Scientist: The target is a bacterial TfoX N-terminal domain-containing protein: MDAADRLAALADALAGEPGVTPPDTSGPRRFGSRALKVDGAAFAMVVRGALVLTLPADRVAGLLADGRGGPFGGRGRPYREWVALADGEPDTDLPLAREALAFTRTRRGAVP

The starting minibinder is: PLIPLSEAQVRAIVARVRREVEREIARTGDRNAVLERIMDRGSDEYGRRLSDSSLQLYQRLFMNEIIAEYSVNN

Predicted complex (target, then binder):
Amino acid sequence: MDAADRLAALADALAGEPGVTPPDTSGPRRFGSRALKVDGAAFAMVVRGALVLTLPADRVAGLLADGRGGPFGGRGRPYREWVALADGEPDTDLPLAREALAFTRTRRGAVP
Amino acid sequence: PLIPLSEAQVRAIVARVRREVEREIARTGDRNAVLERIMDRGSDEYGRRLSDSSLQLYQRLFMNEIIAEYSVNN
């Protein structure tokens, strides 16, 4: 299952979550953004054929150590809060995407 | 020595990078090549020089305002 299909499945599964907006699939008026966002902040997207999620740095490190994803980034330091998921299915993607959603909500929405 | 930047300074860098991305895509017509080049250069240049907190903010804004908005997905 390719990364675009996996992202679409996540978008369908998370459509009911407050503040979640699906990837923009309308015409070619821009370069083709494919990110799931919550309150305007992207938490899942396809980059170079990989499904990429934002997660807390220790969670990213754990996924890399377990072989469940690869590092994301260029030649410099890997992005500590982004992981390129290994190949998988929606059932394995969805729990991680829910973590990414919660992480993104927490760092953008918590006001004491 | 690693450089700490204010949020405003990081946003200014991201705004400059966004304009470069737009200009290069218009010039070359090859979105994927431009984004790949800018991601690699940004990670190399800023990944070596910025403090962890400034780099983390740069990466969040870069992903949200540039990659998510300008990338081409399958």
């Amino acid at each position: 299952m390719d990364a675009a299909d996996r992202l679409a499945a996540l978008a369908d599964a998370l459509a009911g979550e407050p503040g979640v907006t699906p990837p923009d699939t309308s015409g070619p008026r821009r370069f083709g953004s494919r990110a799931l966002k919550v309150d305007g902040a992207a938490f899942a997207m396809v980059v170079r054929g990989a499904l990429v999620l934002t997660l807390p740095a220790d969670r990213v490190a754990g996924l890399l150590a377990d072989g469940r994803g690869g590092p994301f980034g260029g030649r410099g330091r890997p992005y500590r809060e982004w992981v390129a998921l290994a190949d998988g299915e929606p059932d394995t993607d969805l729990p991680l995407a829910r973590e990414a959603l919660a992480f993104t909500r927490t760092r953008r929405g918590a006001v004491p | 020595p690693l450089i700490p930047l204010s949020e405003a300074q990081v946003r200014a860098i991201v705004a400059r990078v966004r304009r470069e991305v737009e200009r290069e895509i218009a010039r070359t017509g090859d979105r994927n090549a431009v984004l790949e080049r800018i991601m690699d250069r940004g990670s190399d240049e800023y990944g070596r020089r910025l403090s962890d907190s400034s780099l983390q903010l740069y990466q969040r804004l870069f992903m949200n305002e540039i990659i998510a908005e300008y990338s081409v997905n399958n």

Colleague: All structures and effects here come from comparing computed predictions, not from measurements.

Scientist: The first design has Q59K and E69K. The binder's Gln59 rests against target Tyr79, while Glu69 only grazes target Arg30, Phe31, Gly32 and Lys37. What happens?

Colleague: The pair is expected to enhance affinity, so this design becomes the incumbent, the best so far and the base for further mutations. Lys59 keeps the Tyr79 contact, and Lys69 settles against target Phe31. Removing a negative charge may help, but neither mutation can be credited alone.

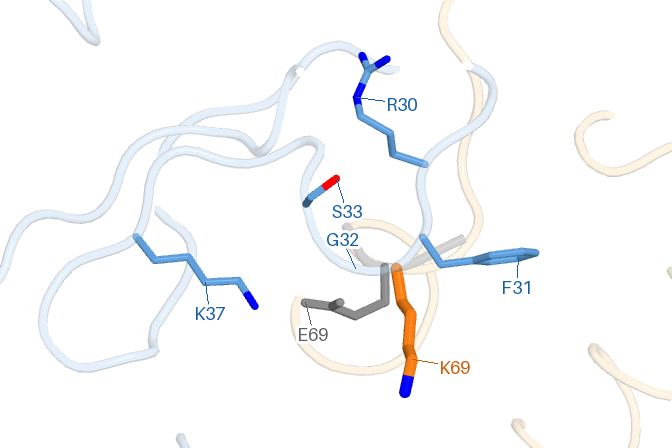
E69K is shown near target Arg30, Phe31, Gly32 and Lys37, with the old side chain gray, the new one orange and target residues blue. In every panel, a dashed line is a polar contact in that particular model; the text counts only contacts that most of the models share.

Scientist: What about M39N with V72W? Met39 lies against target Phe72, Gly73 and Tyr79, and the binder's Val72 hardly reaches target Arg48.

Colleague: That is predicted to weaken binding greatly. Asn39 hydrogen-bonds to Tyr79, and Trp72 meets target Val47 and Arg48, with a backbone hydrogen bond to the latter. These gains may not repay the lost hydrophobic contact with Phe72, though either mutation could be responsible.

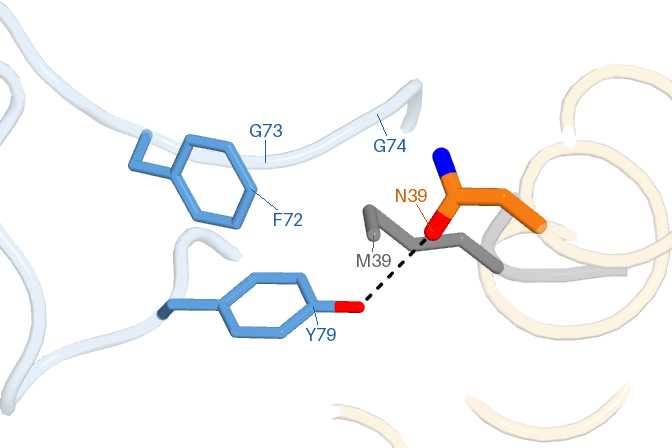
M39N is shown with target Phe72, Gly73, Gly74 and Tyr79.

Scientist: And E36M alone? Glu36, in the binder's second helix, forms a salt bridge with target Arg48.

Colleague: It is expected to reduce affinity sharply. Methionine still touches Arg48 but cannot pair with its positive charge, which probably explains the loss. The binder's Asn64 also loses a hydrogen bond to target Gly40.

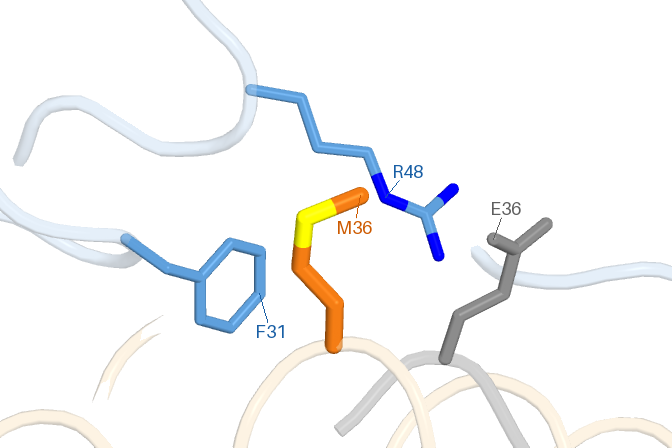
E36M is shown with target Phe31 and Arg48.

Scientist: Next come E7R, R31K and F62V. Arg31 leans on target Phe31, while Glu7 and Phe62 just brush target Ala110 and Tyr79, respectively.

Colleague: Binding is predicted to weaken substantially. Lys31 and Val62 make no lasting target contact, and Arg7 only skims target Gly109. Lysine may miss the packing that arginine's flat end provides, and valine may destabilize the third helix, but the effects are not separated.

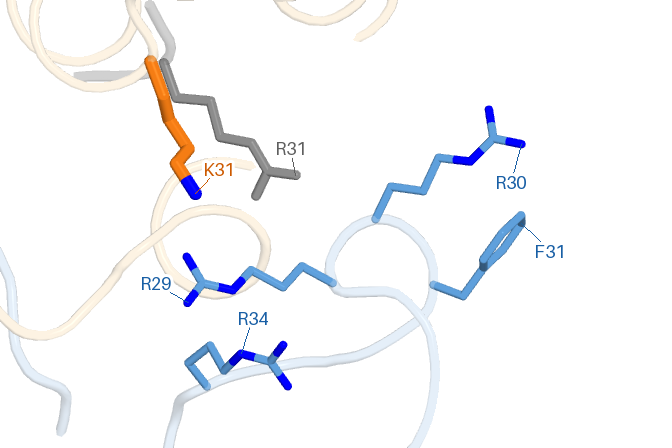
R31K is shown with target Arg29, Arg30, Phe31 and Arg34.

Scientist: How do E36D, R60E and N64W fare? Glu36 pairs with target Arg48, Arg60 pairs with target Glu81 and touches target Arg107, and Asn64 hydrogen-bonds to the target backbone at Gly40 and Ala42.

Colleague: Together they are expected to reduce affinity greatly. The binder's placement is too uncertain to describe new contacts. Glu60 might repel Glu81, and a bulky tryptophan might not fit where asparagine meets the backbone.

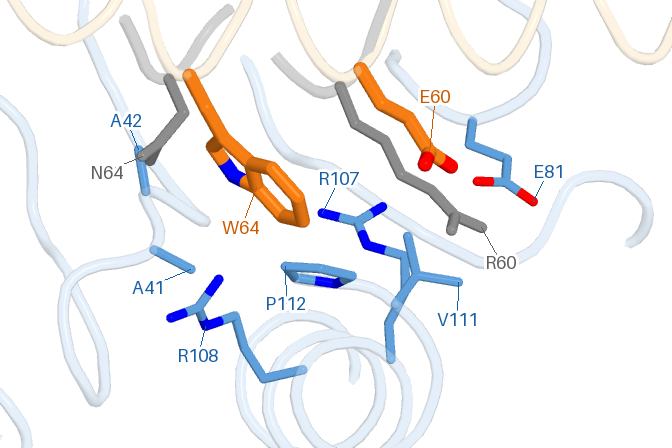
N64W and R60E are shown with target Ala41, Ala42, Glu81, Arg107 and Val111.

Scientist: Consider S71W, in the binder's closing loop. Ser71 makes only faint contact with target Arg34, Val46 and Val47.

Colleague: This is predicted to strengthen binding, and the design becomes the incumbent. Trp71 lies against target Val47 and Arg48, where its broad ring probably covers surface that serine cannot. The binder's Asn73 gains a hydrogen bond to the Val46 backbone, although its Arg60 loses the salt bridge to target Glu81.

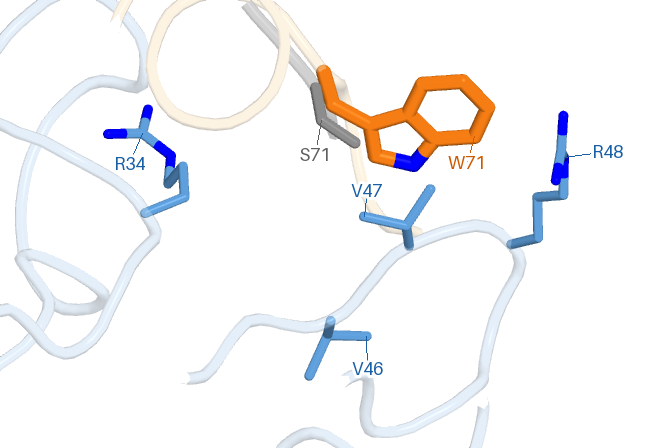
S71W is shown with target Arg34, Val46, Val47 and Arg48.

Scientist: Now L2K, K59Q and K69Y. In the incumbent, Lys59 touches target Tyr79, while Leu2 and Lys69 have no consistent target partner.

Colleague: The combination is expected to enhance affinity, and all three are carried forward. Tyr69 nestles against target Gly32 and Ser33, the restored Gln59 still touches Tyr79, and Lys2 stays uninvolved. The binder's Ser43 also gains a hydrogen bond to the backbone of target Gly74. An aromatic ring lying over small residues is a plausible reason, but it is not tested alone.

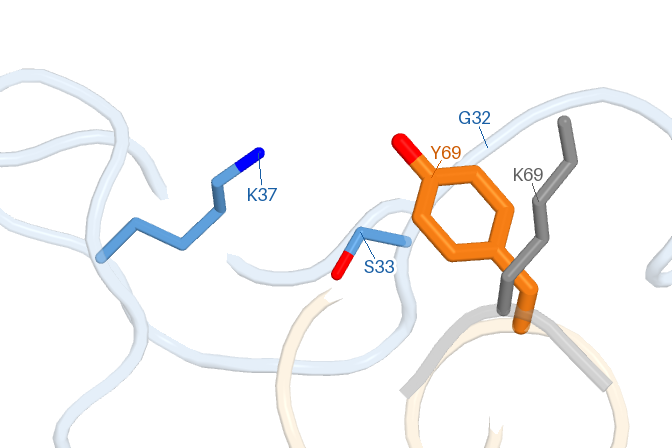
K69Y is shown with target Gly32, Ser33 and Lys37.

Scientist: What does N73I do? Asn73 touches target Val46 and hydrogen-bonds to its backbone.

Colleague: It is predicted to weaken binding a great deal. Ile73 contacts target Arg34 and Val46, but its side chain cannot form the hydrogen bond. That polar link probably helps anchor the binder's tail.

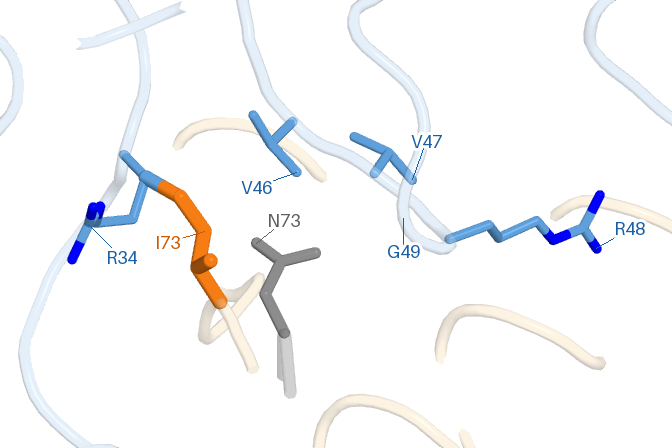
N73I is shown with target Arg34, Val46, Val47 and Arg48.

Scientist: And R60L, in the third helix? Arg60 now sits against target Val111 and the similarly charged Arg107.

Colleague: Predicted affinity is essentially unchanged, so the incumbent stays. Leu60 contacts target Arg107 and Ala110, while the binder's Asp40 loses a salt bridge with target Arg75. Relief from repulsion may offset that loss, or the position may simply be tolerant.

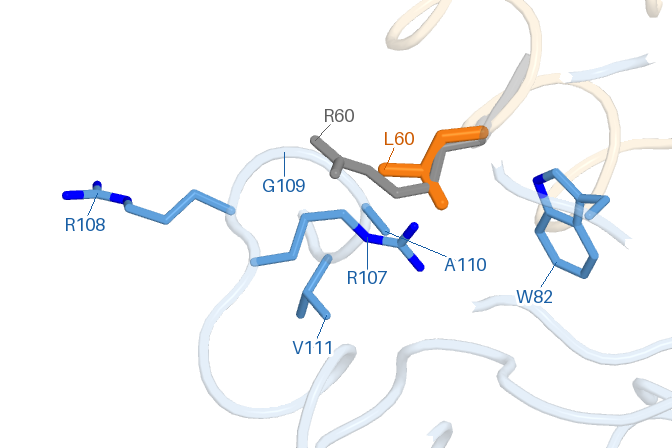
R60L is shown with target Arg107, Ala110 and Val111.

Scientist: Next door is L61M. Leu61 touches target Val111.

Colleague: Binding is expected to stay about the same, and the mutation is not kept. Met61 has no stable target contact, while the binder's Arg60 and Asn64 regain their links to target Glu81 and Gly40. Leucine's contact therefore seems dispensable.

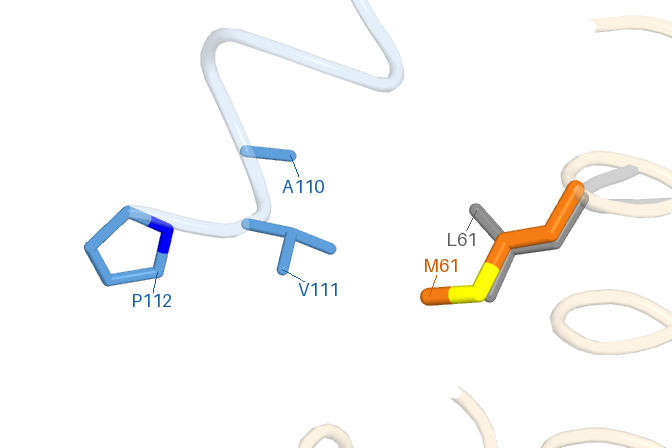
L61M is shown with target Ala110, Val111 and Pro112.

Scientist: What of E36S with W71S? Glu36 has its salt bridge to target Arg48, and Trp71 covers target Val47 and Arg48.

Colleague: These are expected to reduce affinity. Ser36 hydrogen-bonds to Arg48 and Ser71 to the backbone of target Val46, but the binder's Asn73 loses its hold on Val46. The new bonds apparently do not replace a charge pair and a large ring together.

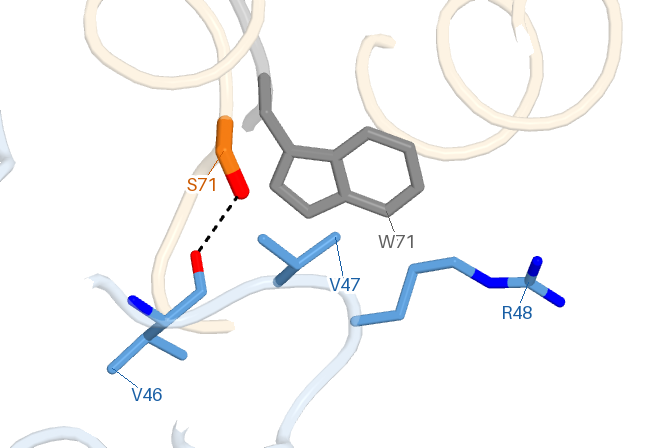
W71S is shown with target Val46, Val47 and Arg48.

Scientist: Another design combines E36K and M39I. Glu36 pairs with target Arg48, and Met39 now lies along target Phe72, Gly73 and Gly74.

Colleague: Binding is predicted to weaken severely. Lys36 puts a positive charge beside Arg48, probably turning attraction into repulsion. Ile39 touches target Phe72 and Tyr79 but leaves the glycines, and the binder's Asp40 and Asp52 lose salt bridges to target Arg75 and Arg80. Both mutations may contribute.

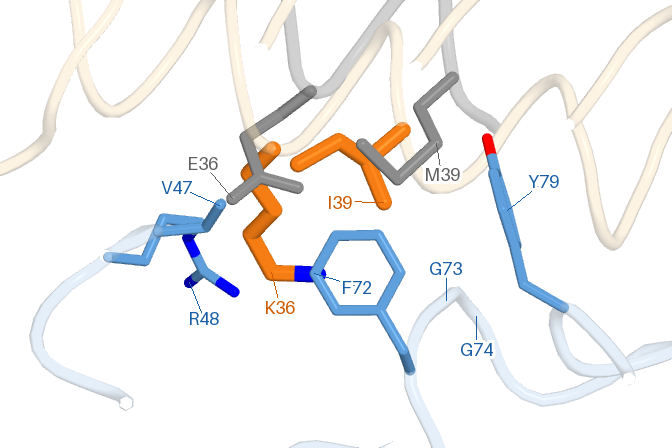
M39I and E36K are shown with target Arg48, Phe72, Gly73, Gly74 and Tyr79.

Scientist: What about E36D by itself, changing that same partner of target Arg48?

Colleague: Little change in affinity is expected, and the incumbent remains. Asp36 keeps the salt bridge, suggesting that charge matters more here than length. It also points to R60E or N64W as the likelier trouble in the earlier design containing E36D, although the background differs.

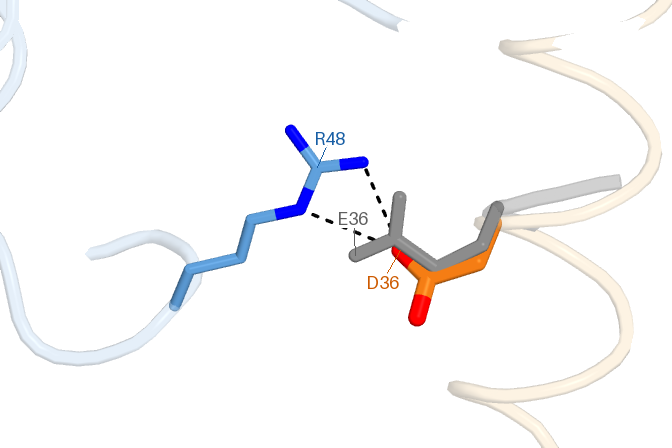
E36D is shown with target Arg48.

Scientist: Then there are E7D, R11M and D40I. In the first helix, Glu7 has no regular target contact and Arg11 grazes target Pro112. Asp40 holds target Arg75 through a salt bridge and a hydrogen bond to its backbone.

Colleague: This set is expected to reduce affinity considerably. Ile40 only brushes target Gly74 and Arg75, Asp7 scarcely reaches target Gly109, and Met11 has no lasting partner. Losing the grip on Arg75 is the likeliest cause, though the other mutations could affect the fold.

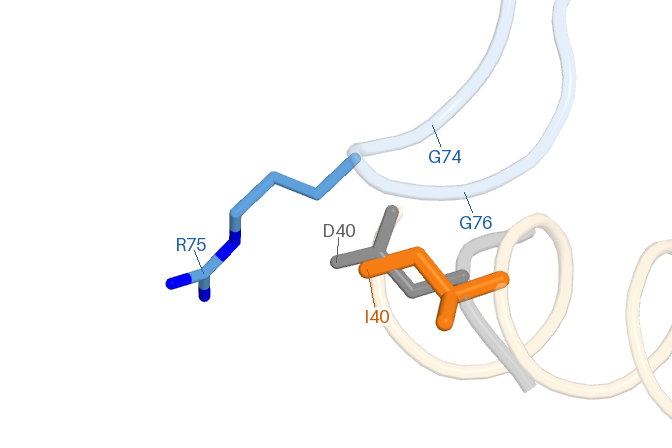
D40I is shown with target Gly74, Arg75 and Gly76.

Scientist: How about Y69K and N73P? Tyr69 rests on target Gly32 and Ser33, and Asn73 bonds to the backbone of target Val46.

Colleague: The pair is predicted to weaken binding. Lys69 makes only glancing contact with Gly32, and Pro73 touches target Arg34 instead of Val46. The missing ring and the missing hydrogen bond may both matter, as may the lost salt bridge between binder Asp40 and target Arg75.

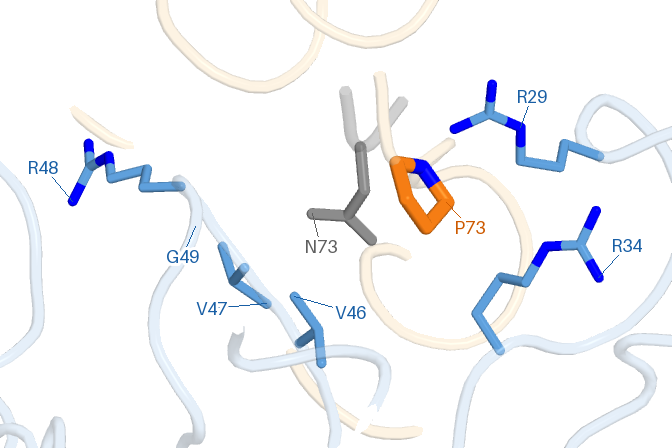
N73P is shown with target Arg34, Val46, Val47 and Arg48.

Scientist: And E36Y with M39Q? Again, Glu36 pairs with target Arg48, and Met39 spans target Phe72, Gly73 and Gly74.

Colleague: A large reduction in affinity is expected. Tyr36 touches and hydrogen-bonds to Arg48 but carries no charge, and Gln39 keeps only Phe72. The binder's Asp40 picks up a salt bridge to Arg48, apparently without making up for the lost pairing and packing.

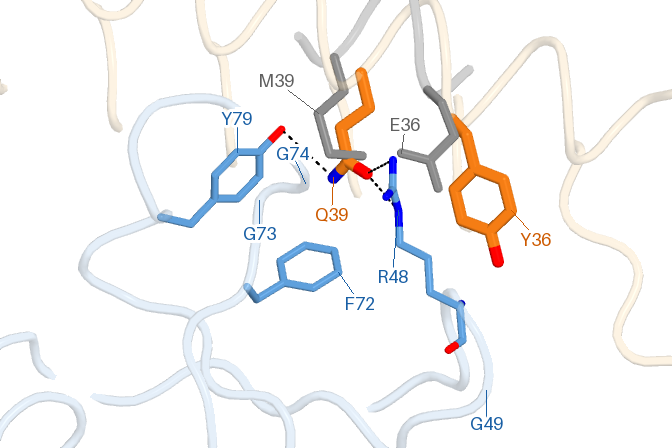
M39Q and E36Y are shown with target Arg48, Phe72, Gly73 and Gly74.

Scientist: Which design ranks highest overall?

Colleague: The incumbent, which differs from the start by L2K, E69Y and S71W and is predicted to bind far more strongly: PKIPLSEAQVRAIVARVRREVEREIARTGDRNAVLERIMDRGSDEYGRRLSDSSLQLYQRLFMNEIIAYYWVNN

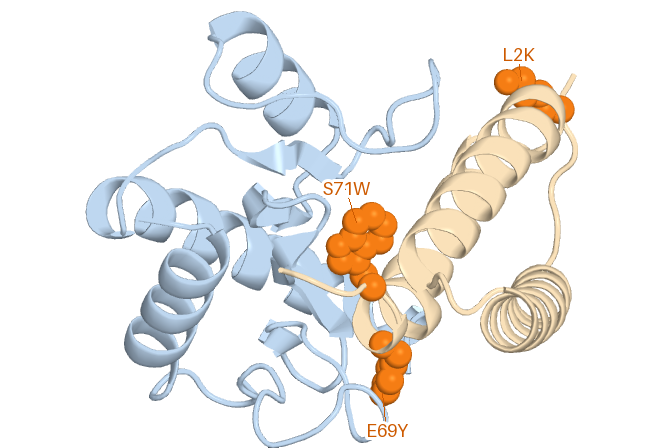
The whole final complex is shown with the target pale blue, the binder pale orange and side chains that differ from the start as orange spheres.

Scientist: So what does this target want from a binder?

Colleague: The predictions favor acidic side chains facing its arginines. The clearest case is binder position 36, where glutamate or aspartate pairs with target Arg48. Asp40 appears to serve target Arg75 similarly, though it changes only alongside other mutations.

Near the binder's end, they favor tryptophan at 71 against target Val47 and Arg48, and asparagine at 73 for the backbone of target Val46. With less certainty, they favor tyrosine at 69 over target Gly32 and Ser33, and methionine at 39 along target Phe72 and the adjoining glycines.

The binder's Met63 contacts a hydrophobic patch of target Met45, Phe72, Tyr79 and Trp82, its Ile67 meets target Val47, and its Asp52 pairs with target Arg80, but none of these is varied. Binder position 60 tolerates leucine, and 61 tolerates methionine.

The predictions disfavor a neutral or positive residue at binder position 36 and loss of the hydrogen bond at 73. More tentatively, they argue against polar replacements at 39, a hydrophobic residue at 40 and a bulky one at 64.